Our target is a bacterial DUF1573 domain-containing protein: MCSKSFSGSLVGGLLATAALCAQPFPPELELLQPLPSIELPDTARFATVTVLFRNRGGQLLQLRAVRSECWCATVSVQRGGVPPDSLGILRVMVTAAGLGDEREERLRFTIESNACNSPLVFELPVRRR

Our starting design is an 87-residue minibinder: GRGEILEAIRMLRELRRKETDPAKRALYSHAIIVLEEAVKHRVYSEAAEKVVETVRAIYGGGTASEEDVEDLSKYLIQLADDVAAAQ

Predicted structure:
Amino acid sequence: MCSKSFSGSLVGGLLATAALCAQPFPPELELLQPLPSIELPDTARFATVTVLFRNRGGQLLQLRAVRSECWCATVSVQRGGVPPDSLGILRVMVTAAGLGDEREERLRFTIESNACNSPLVFELPVRRR
Amino acid sequence: GRGEILEAIRMLRELRRKETDPAKRALYSHAIIVLEEAVKHRVYSEAAEKVVETVRAIYGGGTASEEDVEDLSKYLIQLADDVAAAQ
Repeated sequence: MCSKSFSGSLVGGLLATAALCAQPFPPELELLQPLPSIELPDTARFATVTVLFRNRGGQLLQLRAVRSECWCATVSVQRGGVPPDSLGILRVMVTAAGLGDEREERLRFTIESNACNSPLVFELPVRRR
Repeated sequence: GRGEILEAIRMLRELRRKETDPAKRALYSHAIIVLEEAVKHRVYSEAAEKVVETVRAIYGGGTASEEDVEDLSKYLIQLADDVAAAQ
């Protein structure tokens, strides 16, 4: 559950605060831990992983976009909304061609959504052999 | 089959050559990689057919719409799974 709204909730506005508390909580995106590791053997040109998340809010969660900071990843974003307390899935593919030479890297992603905690940044480790 | 996949690869190379949006260029490159692996491992699955169909639609329009990007990304990852399973 995202933290409080600010503003007029304090200004003589006990009634305004009470009214806000009566509304369903906004959507909130929770990534299920532990996050996966992307395993990329030296013989493979790509690898995929699934990232699970849950809507911890009280309203429909809709993802608008998921962006990778490097051009090495393709992300599949589900089109429907995720109802309260329901699970959602992100699919991520990483290509060897887009990575550096290090044995382990971390890829950074940003999820844009209607959630109160948007934008949400997370990282996935990539391990090369 | 193999011929359709090879034609899709050629279309993707042409699309990439003309494309200025780095995100779309990367997507086209990823599609080429996965399709090449599908040919190498003889993976002619339903996902491969969907990738080819989507590439043809993008080629006819000259660039990928937001819906095309979503579809191609989805089917490409499904094909990547099929390729991995065949190994």

The site is a stretch of the target's strands and neighboring loops. Its Phe46 and Met93 offer a hydrophobic patch, with Trp71, Arg45, Arg79 and Arg91 nearby, and the binder lays helices 2 and 4 across this surface. All structures and binding effects here are computed rather than measured, so they may be mistaken. We compare each mutant with the parent, the best design so far.

## Mutant 1: Ser29 and Ala84

We begin with two binder edits, alanine in place of Ser29 and lysine in place of Ala84. Neither original residue holds a steady contact with the target.

With this variant, predicted affinity increases, and both edits carry forward. The new residues make no lasting contact either, so contacts don't explain the gain, and we can't credit either edit alone.

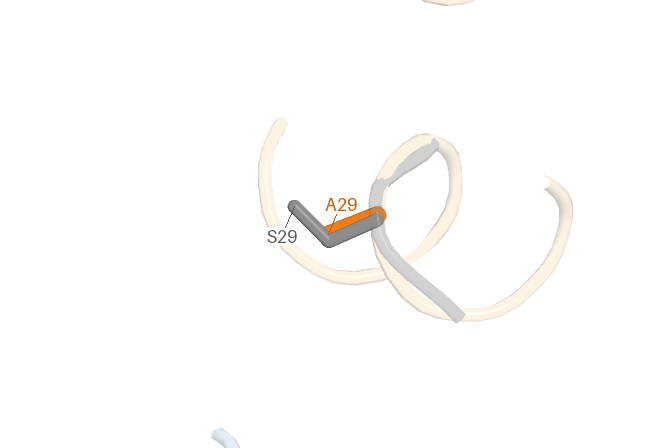
Alanine in place of Ser29, old side chain gray and new orange, with no target residue (blue in other close-ups) near enough to draw. Each close-up shows one of several predicted models, with close polar atoms joined by dashes; only those that persist from model to model count as bonds in the text.

## Mutant 2: His30 and Val34

Next come serine in place of His30 and tryptophan in place of Val34. The histidine hydrogen-bonds to the target's Thr74 and Trp71 backbone, and rests against its Cys72, Ala73, Met93 and Thr95. The valine touches target Phe46 and Met93.

As for this pair, the binder ends up binding far worse in the prediction. No reliable arrangement emerges. Lost histidine contacts, tryptophan's bulk, or both could be responsible.

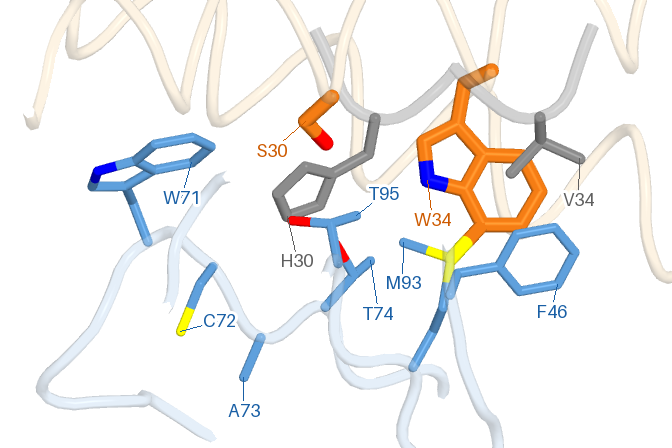
Serine in place of His30 and tryptophan in place of Val34, near target Phe46, Trp71 and Met93.

## Mutant 3: Ile77

Now consider methionine in place of Ile77, which lies against target Thr74, Val75, Ser76, Arg91, Val92 and Met93.

The predicted consequence for complex formation is a large loss. Methionine reaches the same residues, though nearby contacts shift and binder Ile33 leaves target Phe46. Perhaps a flexible chain fits less snugly than branched isoleucine.

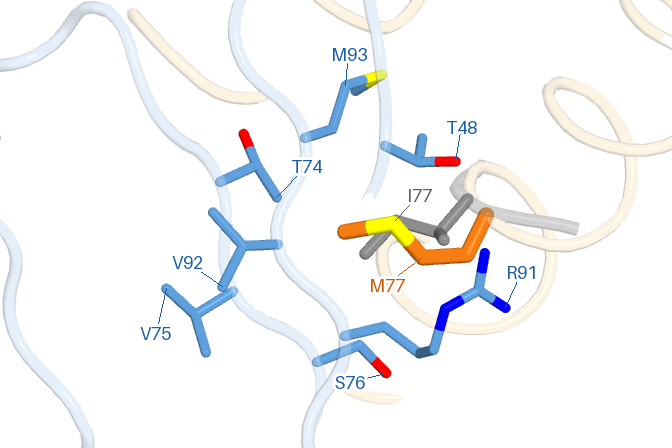
Methionine in place of Ile77, near target Thr74, Ser76, Arg91 and Met93.

## Mutant 4: Val34

Here we have isoleucine in place of Val34, over target Phe46 and Met93.

What happens to predicted binding is that it drops sharply. Isoleucine keeps both partners, but binder Ile33 loses target Phe46, and binder Ile77 loses target Val92. Even one extra carbon may disturb the surrounding fit.

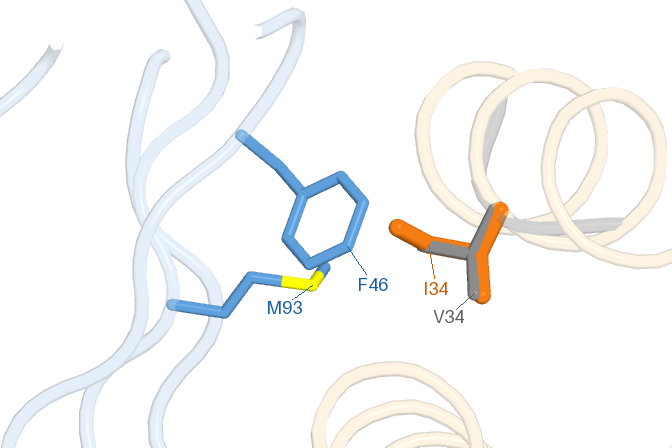
Isoleucine in place of Val34, beside target Phe46 and Met93.

## Mutant 5: Ser73

Take isoleucine in place of Ser73, a helix 4 residue that grazes target Thr74, Val75 and Ser76.

Following this edit, the target is expected to be bound less well than by the parent. Isoleucine settles against target Thr74 and Ser76, but binder His30, Ile33 and Ile77 lose their packing with target Ala73, Thr95 and Thr74, respectively. The local gain seems to cost contacts elsewhere.

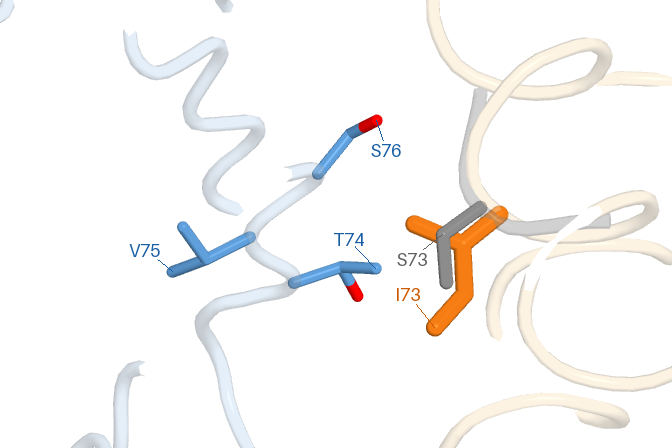
Isoleucine in place of Ser73, beside target Thr74, Val75 and Ser76.

## Mutant 6: Val34

What about phenylalanine in place of Val34, facing target Phe46 and Met93?

Our model suggests that this edit severely hinders recognition of the target. It cannot place the binder with confidence, plausibly because the ring needs more room than valine leaves.

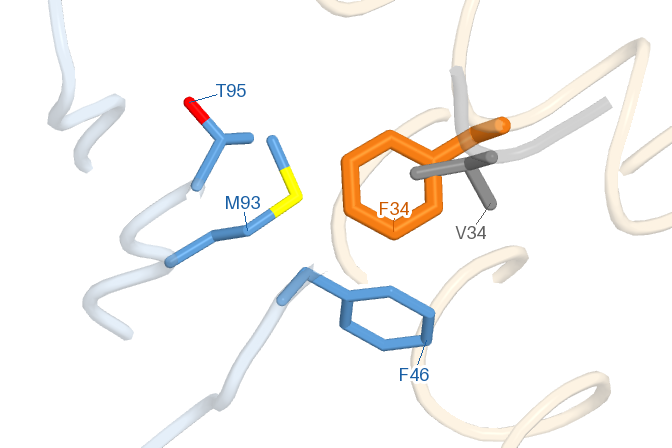
Phenylalanine in place of Val34, with target Phe46, Met93 and Thr95.

## Mutant 7: Ala80

On helix 4, we try histidine in place of Ala80, whose methyl group meets target Phe46.

With this variant, computed affinity falls far below the parent's. There is no dependable structure to inspect, but a larger, polar ring probably fits poorly so close to the target.

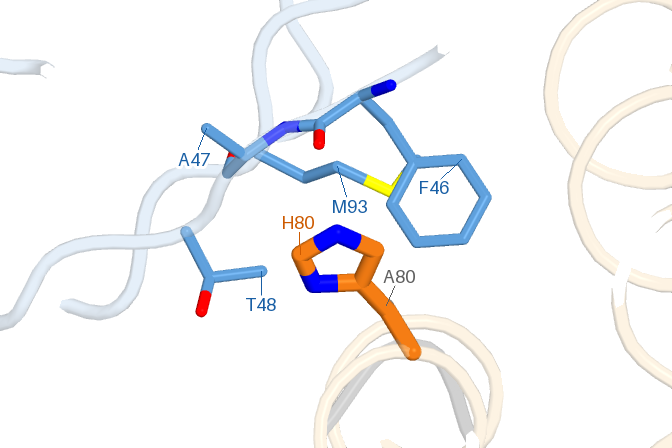
Histidine in place of Ala80, overlaid on the parent's pose, with target Phe46, Thr48 and Met93.

## Mutant 8: His30

Next is tyrosine in place of His30, the residue bridging the target's Trp71 backbone and Thr74.

As for this edit, the binder ends up with much weaker predicted binding. Tyrosine keeps the backbone bond and touches target Cys72, Thr95 and Gly98, but gives up the Thr74 bond and the Ala73 and Met93 contacts. Binder Leu76 also loses target Met93. Histidine's compact ring, with two nitrogens, appears better suited to bridging this spot.

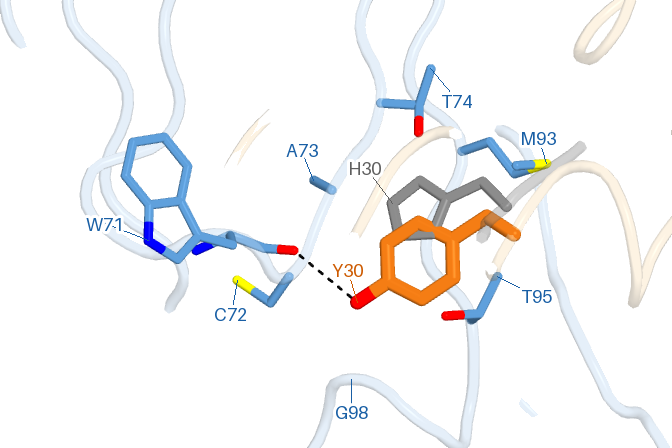
Tyrosine in place of His30, near target Trp71, Thr74, Thr95 and Gly98.

## Mutant 9: Lys74

Now we put isoleucine in place of Lys74, which only brushes target Ser76.

The modelled consequence for complex formation is a gain, and this becomes the parent. Isoleucine packs against target Ser76 and Arg79. It may help both by covering arginine's hydrocarbon stem and by removing a positive charge near that arginine.

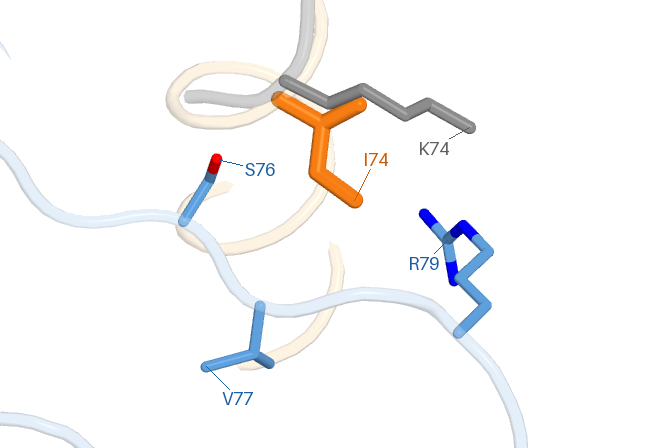
Isoleucine in place of Lys74, with target Ser76, Val77 and Arg79.

## Mutant 10: Glu36 and Ala80

This mutant has lysine in place of Glu36 and threonine in place of Ala80. The glutamate forms a salt bridge with target Arg45, and the alanine touches target Phe46.

What happens to computed binding is that it goes far down. The binder shifts: its Lys36 has no steady partner, and its Thr80 skims target Leu52, Leu87, Ile89 and Arg91. Charge repulsion and crowding are both plausible, and we can't separate them.

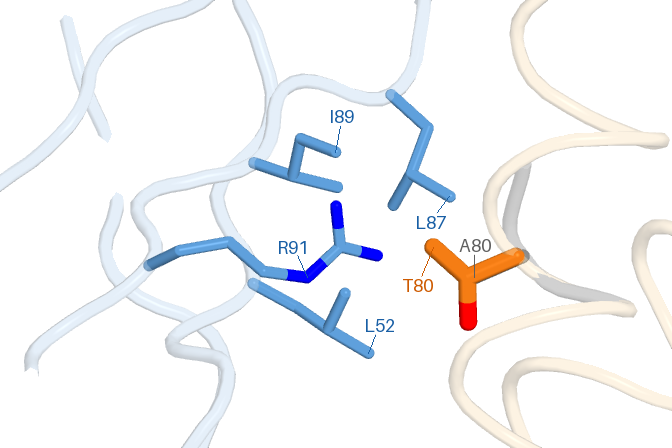
Threonine in place of Ala80, with the parent overlaid on the new pose, near target Leu52, Leu87, Ile89 and Arg91.

## Mutant 11: Ile74

Consider valine in place of Ile74, which leans on target Ser76 and Arg79.

Following this edit, the target is predicted to be bound far more weakly. Valine makes only glancing contact with target Ser76 and Val77, and seems too short to reach the arginine.

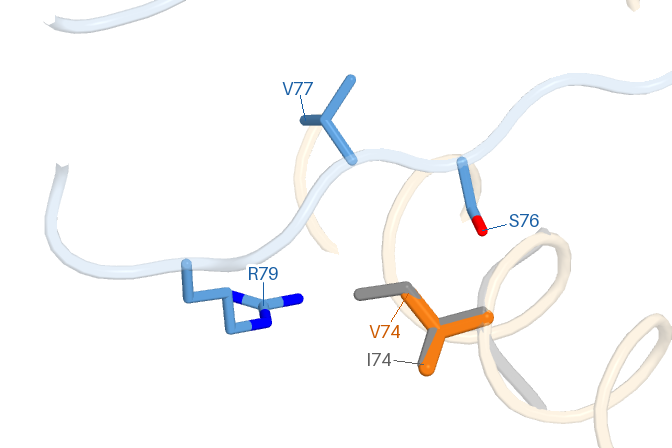
Valine in place of Ile74, with target Ser76, Val77 and Arg79.

## Mutant 12: Val34 and Ile74

We pair isoleucine in place of Val34 with glutamate in place of Ile74. The former site touches target Phe46 and Met93, the latter target Ser76 and Arg79.

Our model suggests that the pair greatly hinders recognition. Binder Ile34 keeps valine's partners, and the glutamate forms a salt bridge with target Arg79. Since Ile34 is costly alone in an earlier parent, glutamate's own effect remains unclear.

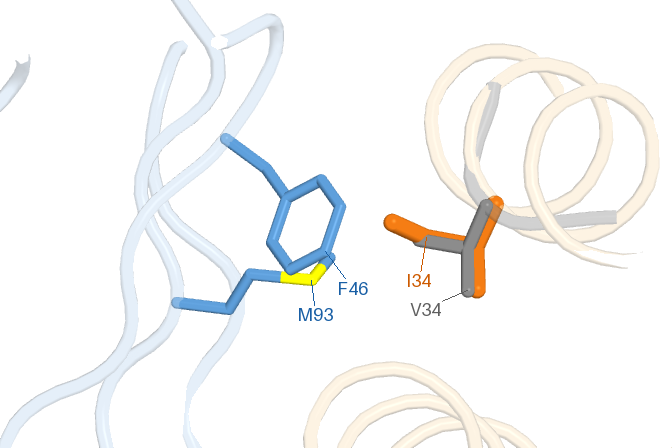
Isoleucine in place of Val34, against target Phe46 and Met93.

## Mutant 13: Ile77

Here is threonine in place of Ile77, which in this parent covers target Thr74, Val75, Arg91, Val92 and Met93.

With this variant, predicted affinity decreases steeply. Threonine hydrogen-bonds to target Ser76, but keeps only the arginine among the old partners. The new bond apparently cannot replace broad nonpolar packing.

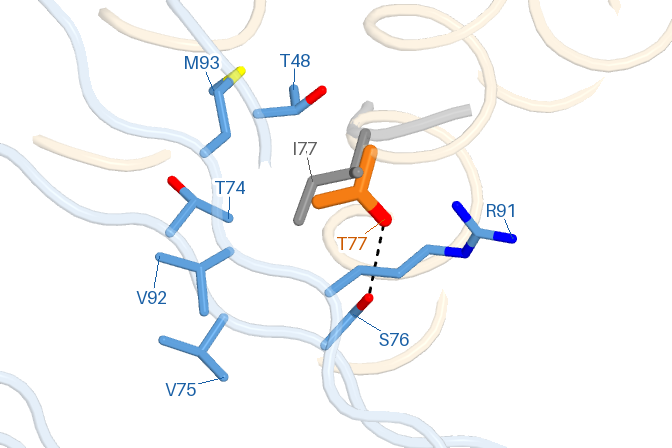
Threonine in place of Ile77, near target Ser76, Arg91 and Met93.

## Mutant 14: Ala26

On helix 2, we try serine in place of Ala26, which sits against target Trp71.

As for this edit, the binder ends up binding better in the model, and we carry it forward. Serine preserves the packing and adds a hydrogen bond to that tryptophan's backbone. The likely benefit is an extra polar anchor for very little bulk.

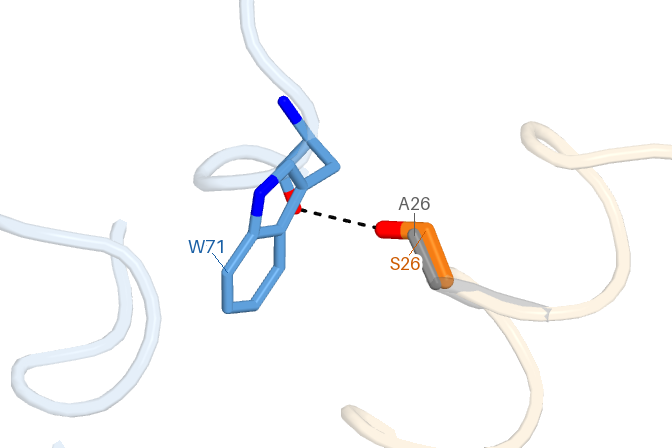
Serine in place of Ala26, beside target Trp71.

## Mutant 15: Asp81

Next comes glutamine in place of Asp81, which hydrogen-bonds to target Thr48 and forms a salt bridge with target Arg91.

The computed consequence for complex formation is a heavy loss. Glutamine touches the threonine but makes neither polar interaction, suggesting that aspartate's charge and short reach matter.

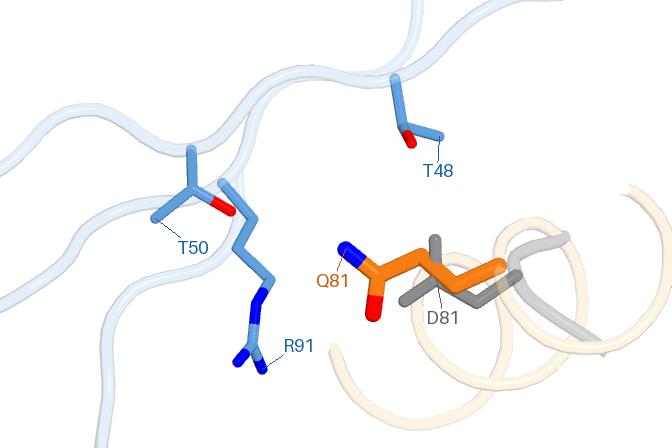
Glutamine in place of Asp81, with target Thr48, Thr50 and Arg91.

## Mutant 16: Glu70

Take tyrosine in place of Glu70, a salt-bridge partner of target Arg79.

What happens to predicted binding is that it roughly stays put, so we keep the parent. Tyrosine hydrogen-bonds to the backbone of target Val77, Gln78 and Arg79, and lies against the valine and arginine. Those gains may just offset losing the salt bridge and binder Ile74's contact with that arginine.

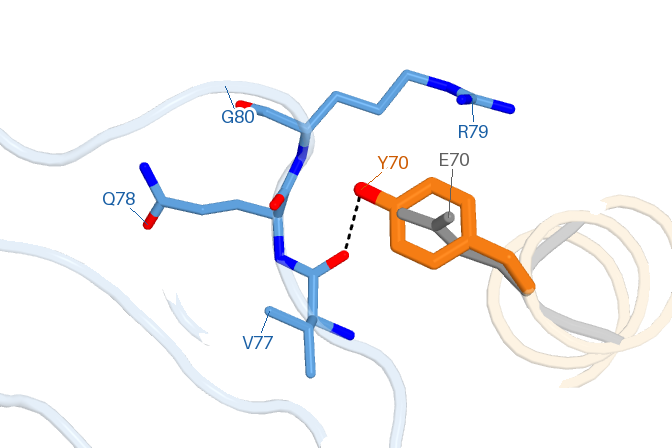
Tyrosine in place of Glu70, with target Val77, Gln78 and Arg79.

## Mutant 17: Val34 and Glu67

We combine isoleucine in place of Val34 with aspartate in place of Glu67. The valine contacts target Phe46 and Met93, while the glutamate just reaches target Arg79.

Following these edits, the target is expected to be bound worse than by the parent. Both positions keep their contacts, leaving the loss unexplained, though its direction agrees with the other Ile34 mutants.

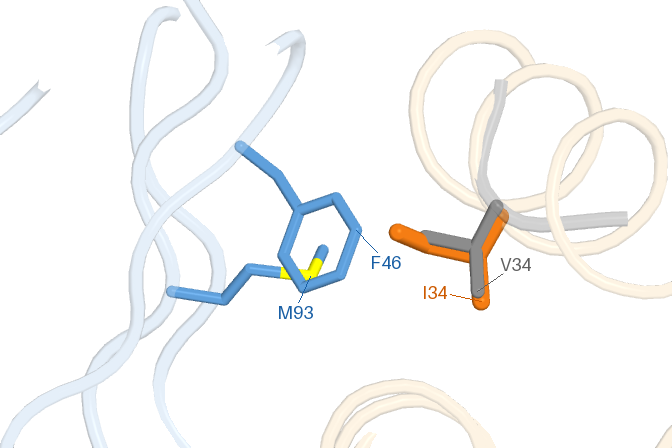
Isoleucine in place of Val34, facing target Phe46 and Met93.

## Mutant 18: Ala80

What about phenylalanine in place of Ala80, next to target Phe46?

Our model suggests that this edit strongly impairs recognition. No trustworthy complex emerges. As with histidine here, the ring probably lacks room.

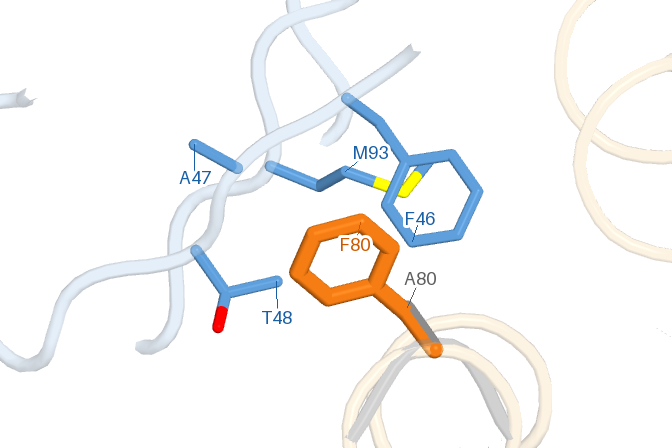
Phenylalanine in place of Ala80, overlaid on the parent's pose, with target Phe46, Thr48 and Met93.

## Mutant 19: Ile77

Now we have proline in place of Ile77, which spans the target strands carrying Thr74 and Met93.

With this variant, modelled affinity is far below the parent's, and the binder's placement is uncertain. Proline likely sacrifices the packing and, lacking a backbone amide hydrogen, disrupts helix 4.

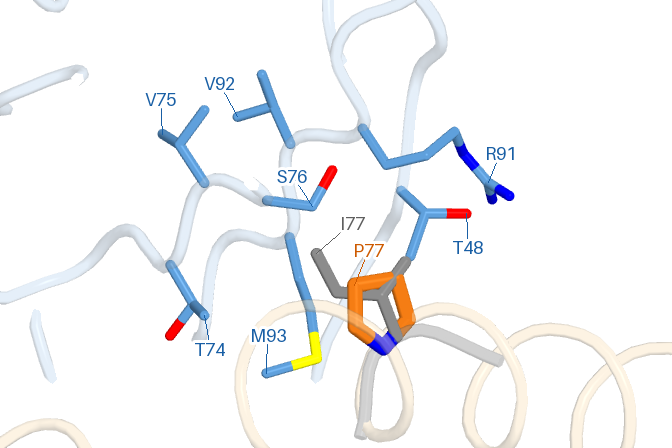
Proline in place of Ile77, near target Thr74, Arg91 and Met93.

## What this target wants

The best design is mutant 14: GRGEILEAIRMLRELRRKETDPAKRSLYAHAIIVLEEAVKHRVYSEAAEKVVETVRAIYGGGTASEEDVEDLSIYLIQLADDVKAAQ

It carries serine in place of Ala26, alanine in place of Ser29, isoleucine in place of Lys74 and lysine in place of Ala84. Its predicted binding is far better than the starting design's, and its interface is modelled with confidence.

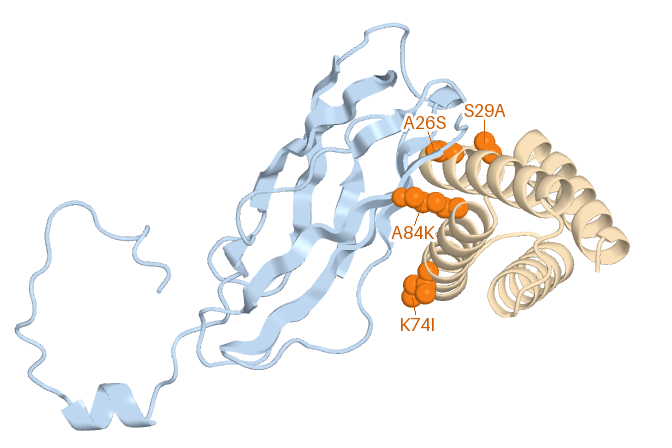
The final complex, target pale blue and binder pale orange, with side chains changed from the start as orange spheres.

The predictions favor a closely fitted hydrophobic center: binder Val34 and Ala80 against target Phe46, and branched Ile77 across the strands. Binder Ile33, Leu76 and Val83 also pack here, but remain untested. Beside this center, they favor histidine at binder position 30 and serine at 26, both bonding to the target's Trp71 backbone, and isoleucine at 74, long enough to reach target Arg79.

Acidic binder residues meet the target's arginines. The clearest case is Asp81 with target Arg91, whereas binder Glu70 can give way to tyrosine with little predicted change.

The predictions argue against adding bulk at binder positions 34, 73 and 80, shortening Ile74, or replacing His30, Ile77 or Asp81. They favor new contacts that leave the existing fit intact.